Q: What is the target, and what are the starting sequences?

A: The target is an isochorismatase, possibly just one domain of it.

Target: MSQGKLIYDIADFYAEIAAILRITTEELAEFESPQEAGVDSVRLLTLSEKWRKRGIDVSFMELAERPGFTAWWELLSARMPVTECEHP

The binder is a 69-residue helical minibinder: SNERARRGVKRWFSDMIDQYIREEGISEEEAVEELREFARRYAREEGSEELLRRLMELIDEAVEERRAQ

Co-folded model of the target and the binder:
């Protein structure tokens, strides 16, 4: 029944960020800017490490290159473990 | 593009400098040192000397842009 551990969705993304920041997802939704929400370099590294452990290979540099949570989610979506048929 | 990506990272570094100053009550010079220490740790974990050079260059550029404001 529960094989969704390999399917990481946008709710999981926001929940994980909110947990690191120790705020609710409702509070997090008020921010598009990670910096304004309280994400610092330590938290950014922690998030990248957690995502890498899930098989989502994103780095600090790649996240820092992108201006907000929407762009972060787009990056993660593109880096999720792919099926054999997912090519551009 | 590389230029858009560089601008994003520099904005991130500048905002982090401001955040360190505001939250820790330290000087800008101390905040920049914190950011450089972060860069060294990150590059070491990634195993890339080229990444360290790139990070330090971007930090220097961000600091220079702050002084120009």

Q: Where is the site?

A: It spans the target's helical residues Q35, S41, V42, L44, L45, R52, F60, M61, A64, E65 and W72, and its loop residues P34, V39, D40, S59 and P67. Structures and outcomes here are all computed, and no affinity is measured. Each step makes a replacement in the binder and compares it with the reference, the best design up to that point.

Q: What does R11W do, in the binder's first helix?

A: R11 has no lasting contact with the target. The replacement is predicted to be advantageous and becomes the reference. W11 rests against target Q35, while binder W12 gains contact with target S41 and binder D15 forms hydrogen bonds to it. A broad ring probably covers this edge better than a flexible arginine.

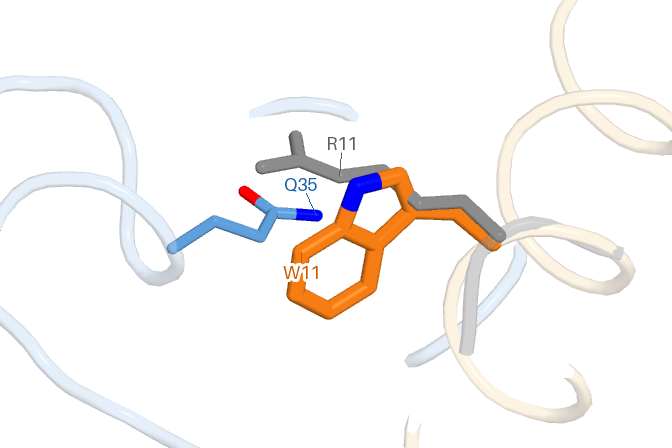
R11W near target Q35, with the old binder laid onto the new pose, the old side chain gray, the new one orange and target residues blue. In every panel, a dashed line is a polar contact in that particular model; the text counts only contacts that most of the models share.

Q: And W12Y, next door?

A: W12 lies against the target's Q35, V39, D40, S41, L44 and A64. Tyrosine is predicted to be advantageous, so it is carried forward. It keeps most of those contacts and forms a hydrogen bond to the V39 backbone. It seems to suit this partly polar patch by combining a large ring with a hydroxyl.

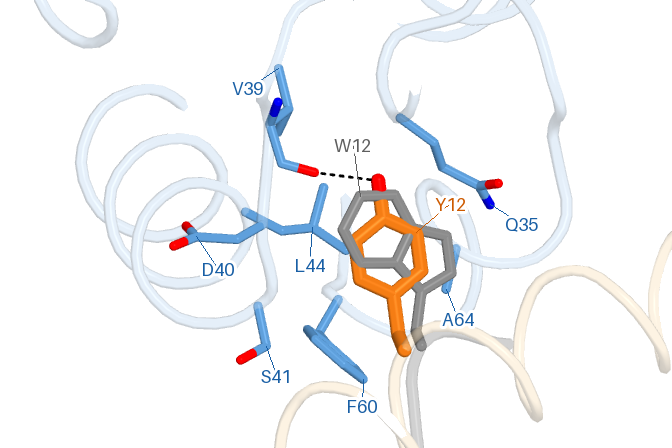
W12Y with target Q35, V39, D40, S41, L44, F60 and A64.

Q: What about Y12H?

A: Y12 has that bond to target V39 and touches Q35, D40, S41, L44 and A64. The prediction is damaging, and tyrosine stays. H12 forms hydrogen bonds with target S41 and reaches F60, but loses Q35 and the V39 bond. The smaller, more polar ring probably fills the space less well.

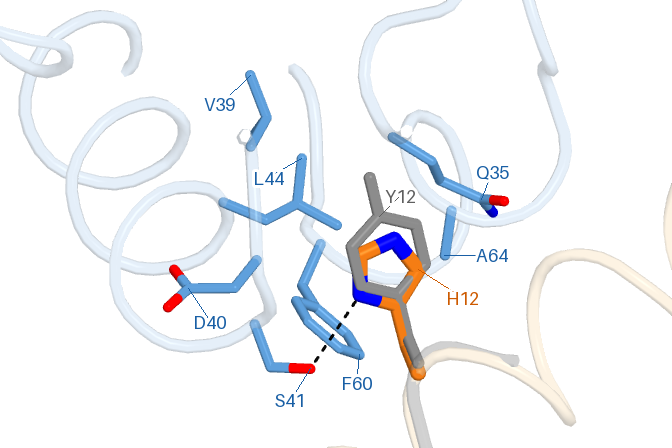
Y12H with target Q35, V39, D40, S41, L44, F60 and A64.

Q: How does L58A fare, in the third helix?

A: L58 makes no consistent target contact. Shortening it is predicted to be damaging. A58 only grazes target M61, and the contacts shift elsewhere: binder F38 leaves target F60, binder F13 meets it, and binder Y12 loses its V39 bond. Leucine may support the binder's core, holding the interface helices in place.

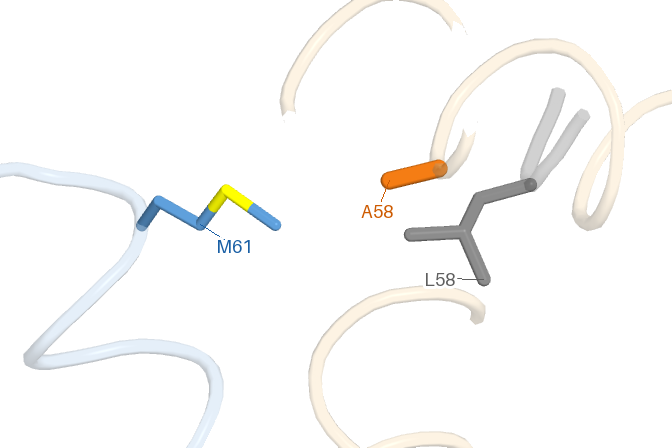
L58A beside target M61.

Q: What happens with Y12E?

A: The tyrosine spans the target patch from Q35 to A64, including D40 and L44. Glutamate is predicted to be severely damaging, and the binder can no longer be placed reliably. Losing the ring is a likely cause, perhaps compounded by a negative charge near target D40.

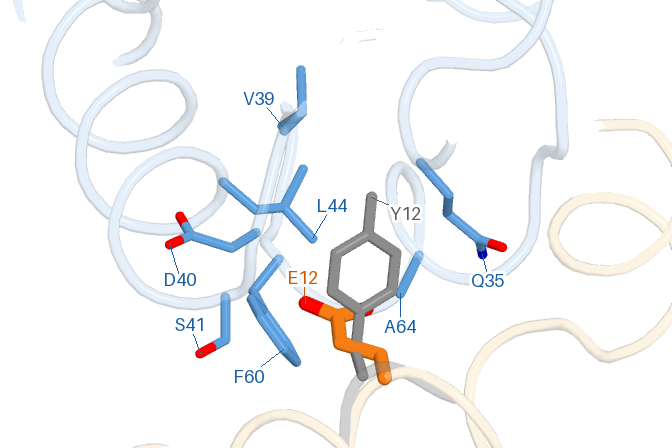
Y12E, laid onto the earlier design's pose, with target Q35, V39, D40, S41, L44, F60 and A64.

Q: What of A5N, early in the first helix?

A: A5 sits against target E65. This replacement is predicted to be damaging. N5 touches the same residue, so the contacts do not explain the loss. Asparagine's weaker tendency to form a helix might.

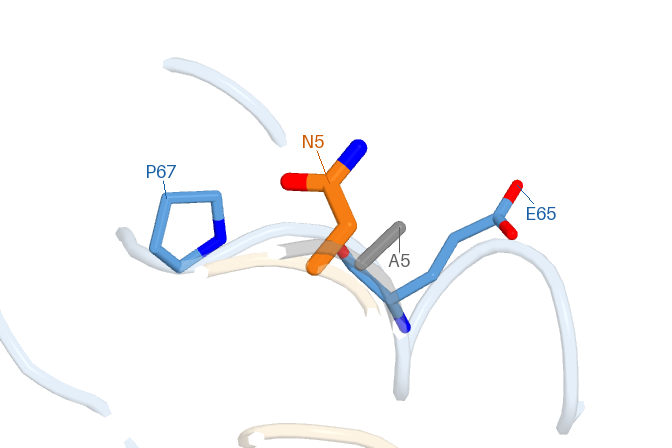
A5N with target E65 and P67.

Q: And A5E?

A: Again the alanine's partner is target E65. Glutamate is predicted to be tolerated, with no real change, so the reference keeps A5. E5 maintains the contact despite bringing like charges together. Glutamate suits helices, and its flexible side chain may soften the repulsion.

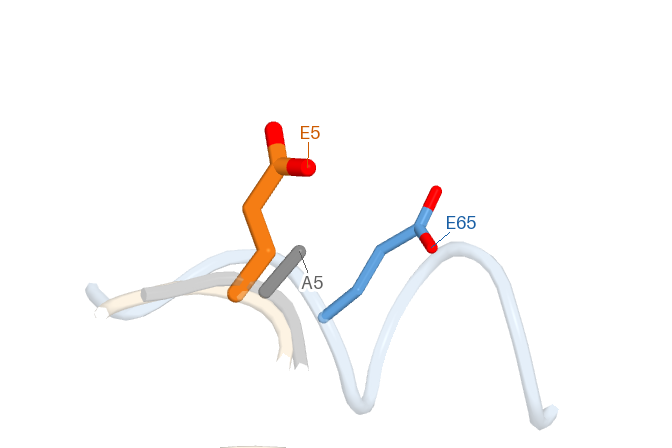
A5E beside target E65.

Q: What does W11S do?

A: W11 leans on target Q35. Serine comes out as damaging in the prediction. It forms a hydrogen bond to Q35, but binder Y12 loses its bond to target V39 and binder R4 loses touch with target P67. A small polar group apparently cannot substitute for the ring's broad surface.

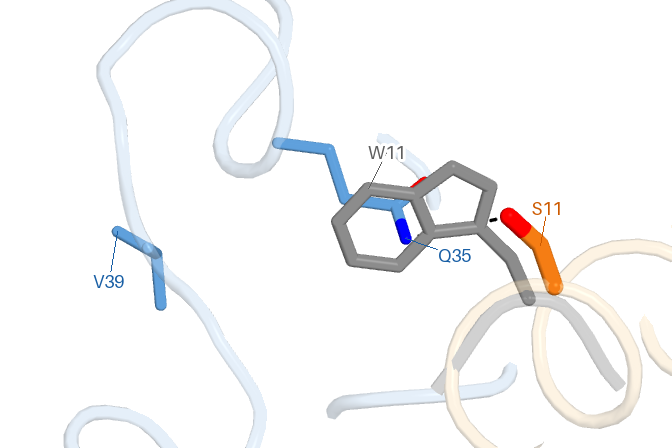
W11S with target Q35 and V39.

Q: How about Y42W, in the second helix?

A: Y42 forms a hydrogen bond to target S59 and touches M61. The larger ring is predicted to be damaging. W42 meets target F60 instead, and binder F38 loses its own contact there. Tryptophan lacks the hydroxyl and may also crowd its neighbour.

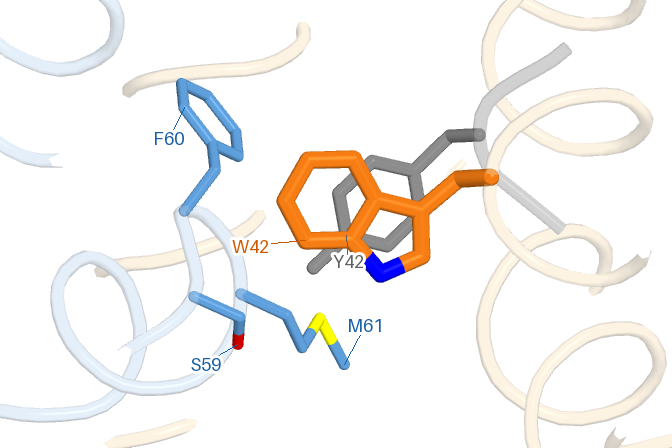
Y42W with target S59, F60 and M61.

Q: What about L58E?

A: L58 has no regular partner on the target. A heavily damaging effect is predicted. E58 just brushes target M61, while the binder loses the contacts of A5 with target E65 and F38 with target F60, and Y12's bond to V39. If this position is partly buried, a charge would plausibly disturb it more than alanine does.

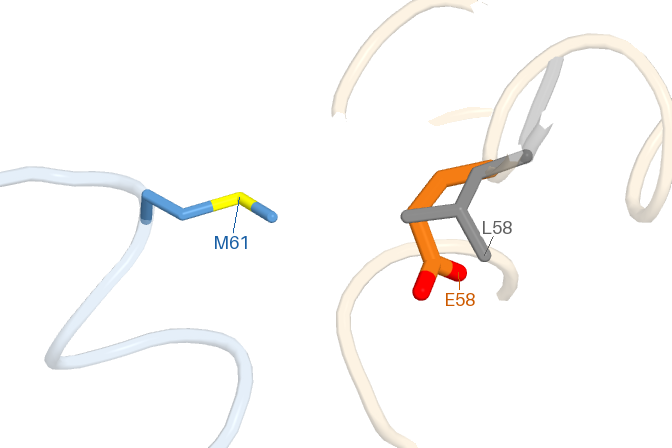
L58E beside target M61.

Q: And F13G, in the first helix?

A: F13 has no persistent target contact in this reference. Glycine is predicted to be severely damaging, leaving no dependable model of the complex. Removing the ring probably hollows out the binder's core, and glycine also tends to loosen helices.

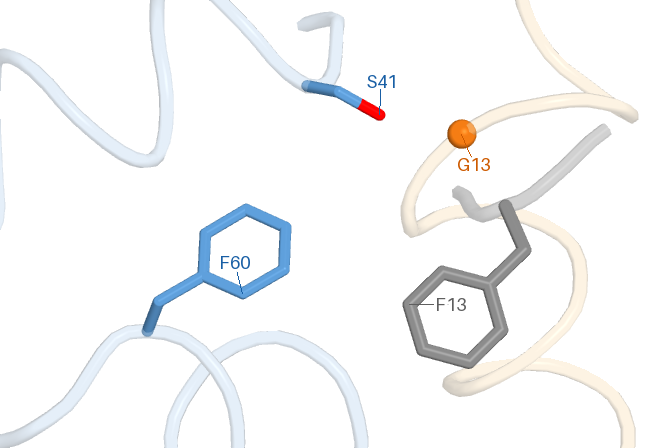
F13G with target S41 and F60.

Q: How does A5D fare?

A: The alanine it replaces touches target E65. Aspartate is predicted to be damaging. D5 keeps the contact and brings a like charge close, but so does the tolerated glutamate. Helix preference fits the series better than charge alone, since aspartate and asparagine both form helices less readily than alanine and glutamate.

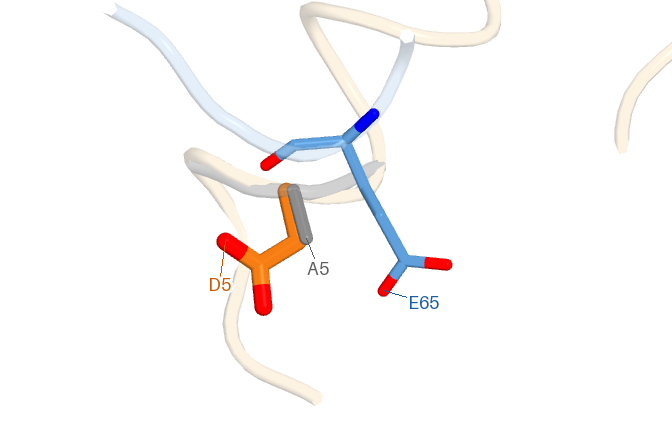
A5D beside target E65.

Q: What happens with G8S, in the same helix?

A: G8 makes only glancing contact with target Q35 and A64. Serine is predicted to be strongly advantageous and joins the reference. S8 forms hydrogen bonds to the target's Q35 and the backbone of A64, and touches P67. It seems small enough for the gap while linking polar groups on either side.

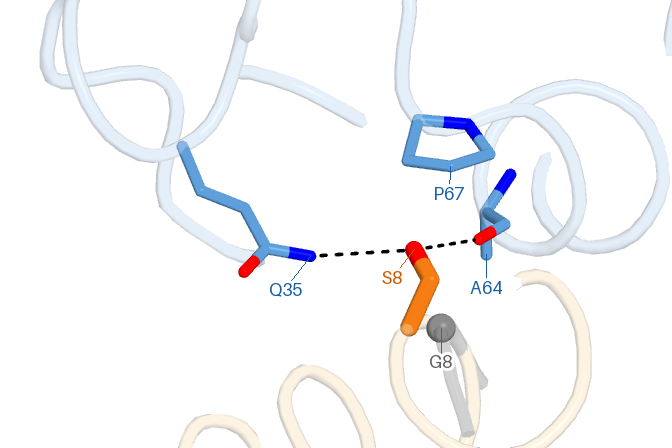
G8S with target Q35, A64 and P67.

Q: And D15P?

A: D15 bonds to both the backbone and the side chain of target S41, though it lies near the like-charged D40. The prediction for proline is highly damaging. P15 holds no stable target contact, and binder Y12 loses its V39 bond. Proline removes the S41 hydrogen bonds and probably distorts the helix as well.

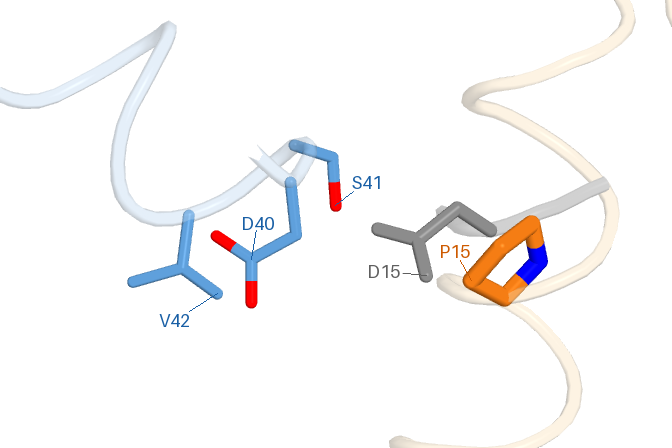
D15P with target D40, S41 and V42.

Q: What does Y12Q do?

A: Y12 still touches the target's Q35, D40, S41, L44 and A64, and bonds to the V39 backbone. Glutamine is predicted to be severely damaging, and the binder's placement becomes uncertain. Since this neutral side chain fares much like glutamate, the missing ring probably matters more than charge.

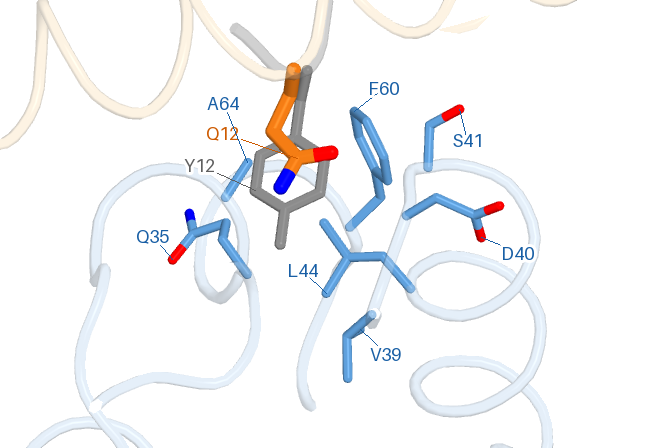
Y12Q with target Q35, V39, D40, S41, L44, F60 and A64.

Q: What about L55M, in the third helix?

A: L55 only skims target M61. Methionine is predicted to be advantageous, and the reference takes it up. M55 settles against M61, binder F38 trades that residue for target L45, binder Y42 gains contact with target F60, and binder Q19 bonds to target D40. The longer, flexible side chain probably reaches this hydrophobic patch more easily.

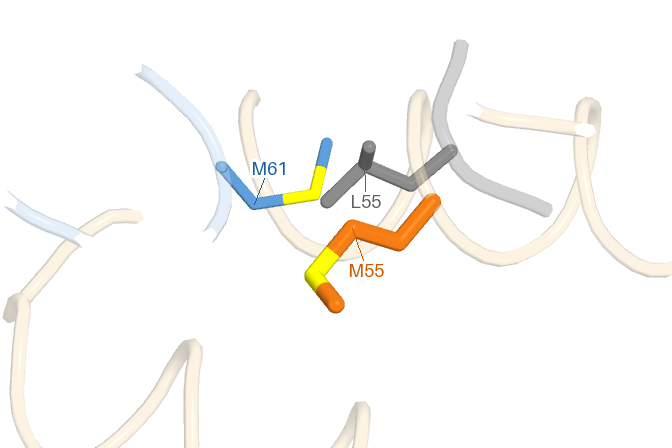
L55M beside target M61.

Q: And F13Y?

A: In the current reference, F13 touches target M61. Adding a hydroxyl is predicted to be damaging. Y13 makes only faint contact with target F60 and M61, binder M16 leaves F60, and binder Y42 loses its hydrogen bonds to target S59 and the M61 backbone. The hydroxyl may fit poorly in these close, nonpolar surroundings.

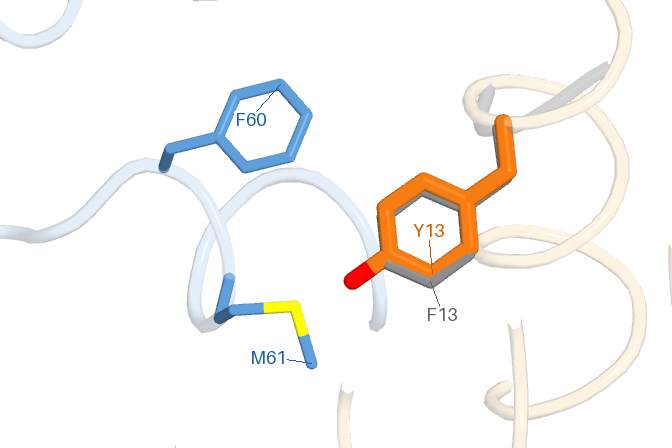
F13Y with target F60 and M61.

Q: How does R54V fare, in the third helix?

A: R54 forms a salt bridge with target E65. Valine is predicted to be tolerated, making no appreciable difference, so arginine stays. V54 has no sustained target contact. The bridge seems to contribute little, as is common for charge pairs exposed to water.

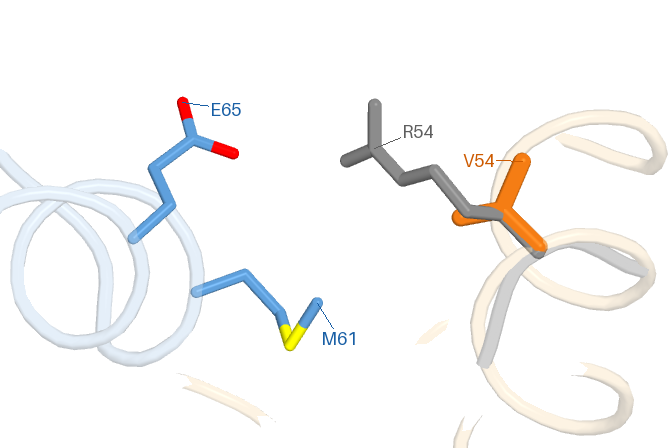
R54V with target M61 and E65.

Q: Which design is best overall?

A: The one carrying G8S+R11W+W12Y+L55M. Together these are predicted to be strongly advantageous over the start, and the interface is modelled with confidence.

Final sequence: SNERARRSVKWYFSDMIDQYIREEGISEEEAVEELREFARRYAREEGSEELLRRMMELIDEAVEERRAQ

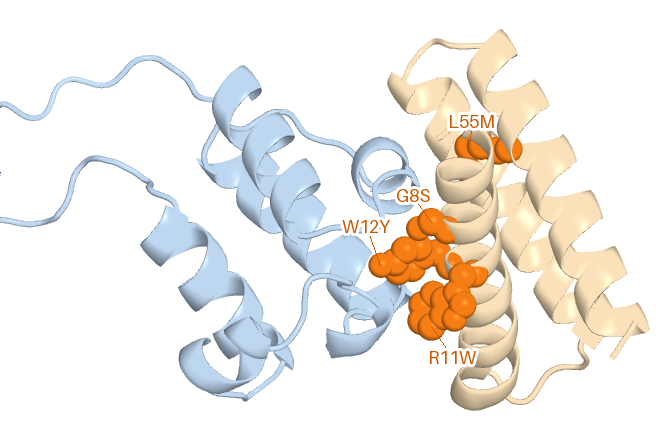
The final complex, with the target pale blue, the binder pale orange and the side chains that differ from the start as orange spheres.

Q: What does this target want from a binder?

A: Along the binder's first helix, the predictions favor a small hydrogen-bonding serine at 8, between target Q35 and A64, and a broad tryptophan at 11, against Q35. Position 12 prefers a large aromatic ring over target D40, S41, L44 and A64, with tyrosine the best of those tried. Aspartate at 15 supplies hydrogen bonds to target S41, and position 5 does best with a good helix former, alanine or glutamate.

Around target F60 and M61, they favor hydrophobic side chains: phenylalanine at 13, methionine at 55 and tyrosine at 42, which also bonds to target S59. Leucine at 58 seems to support the interface from behind. Binder F38 against target L45 and F60, and the salt bridge from binder E46 to target R52, are present but untested, while the bridge from binder R54 appears dispensable.

The predictions argue against smaller polar residues at 11 and 12, asparagine or aspartate at 5, glycine or tyrosine at 13, proline at 15, tryptophan at 42, and a shortened or acidic side chain at 58.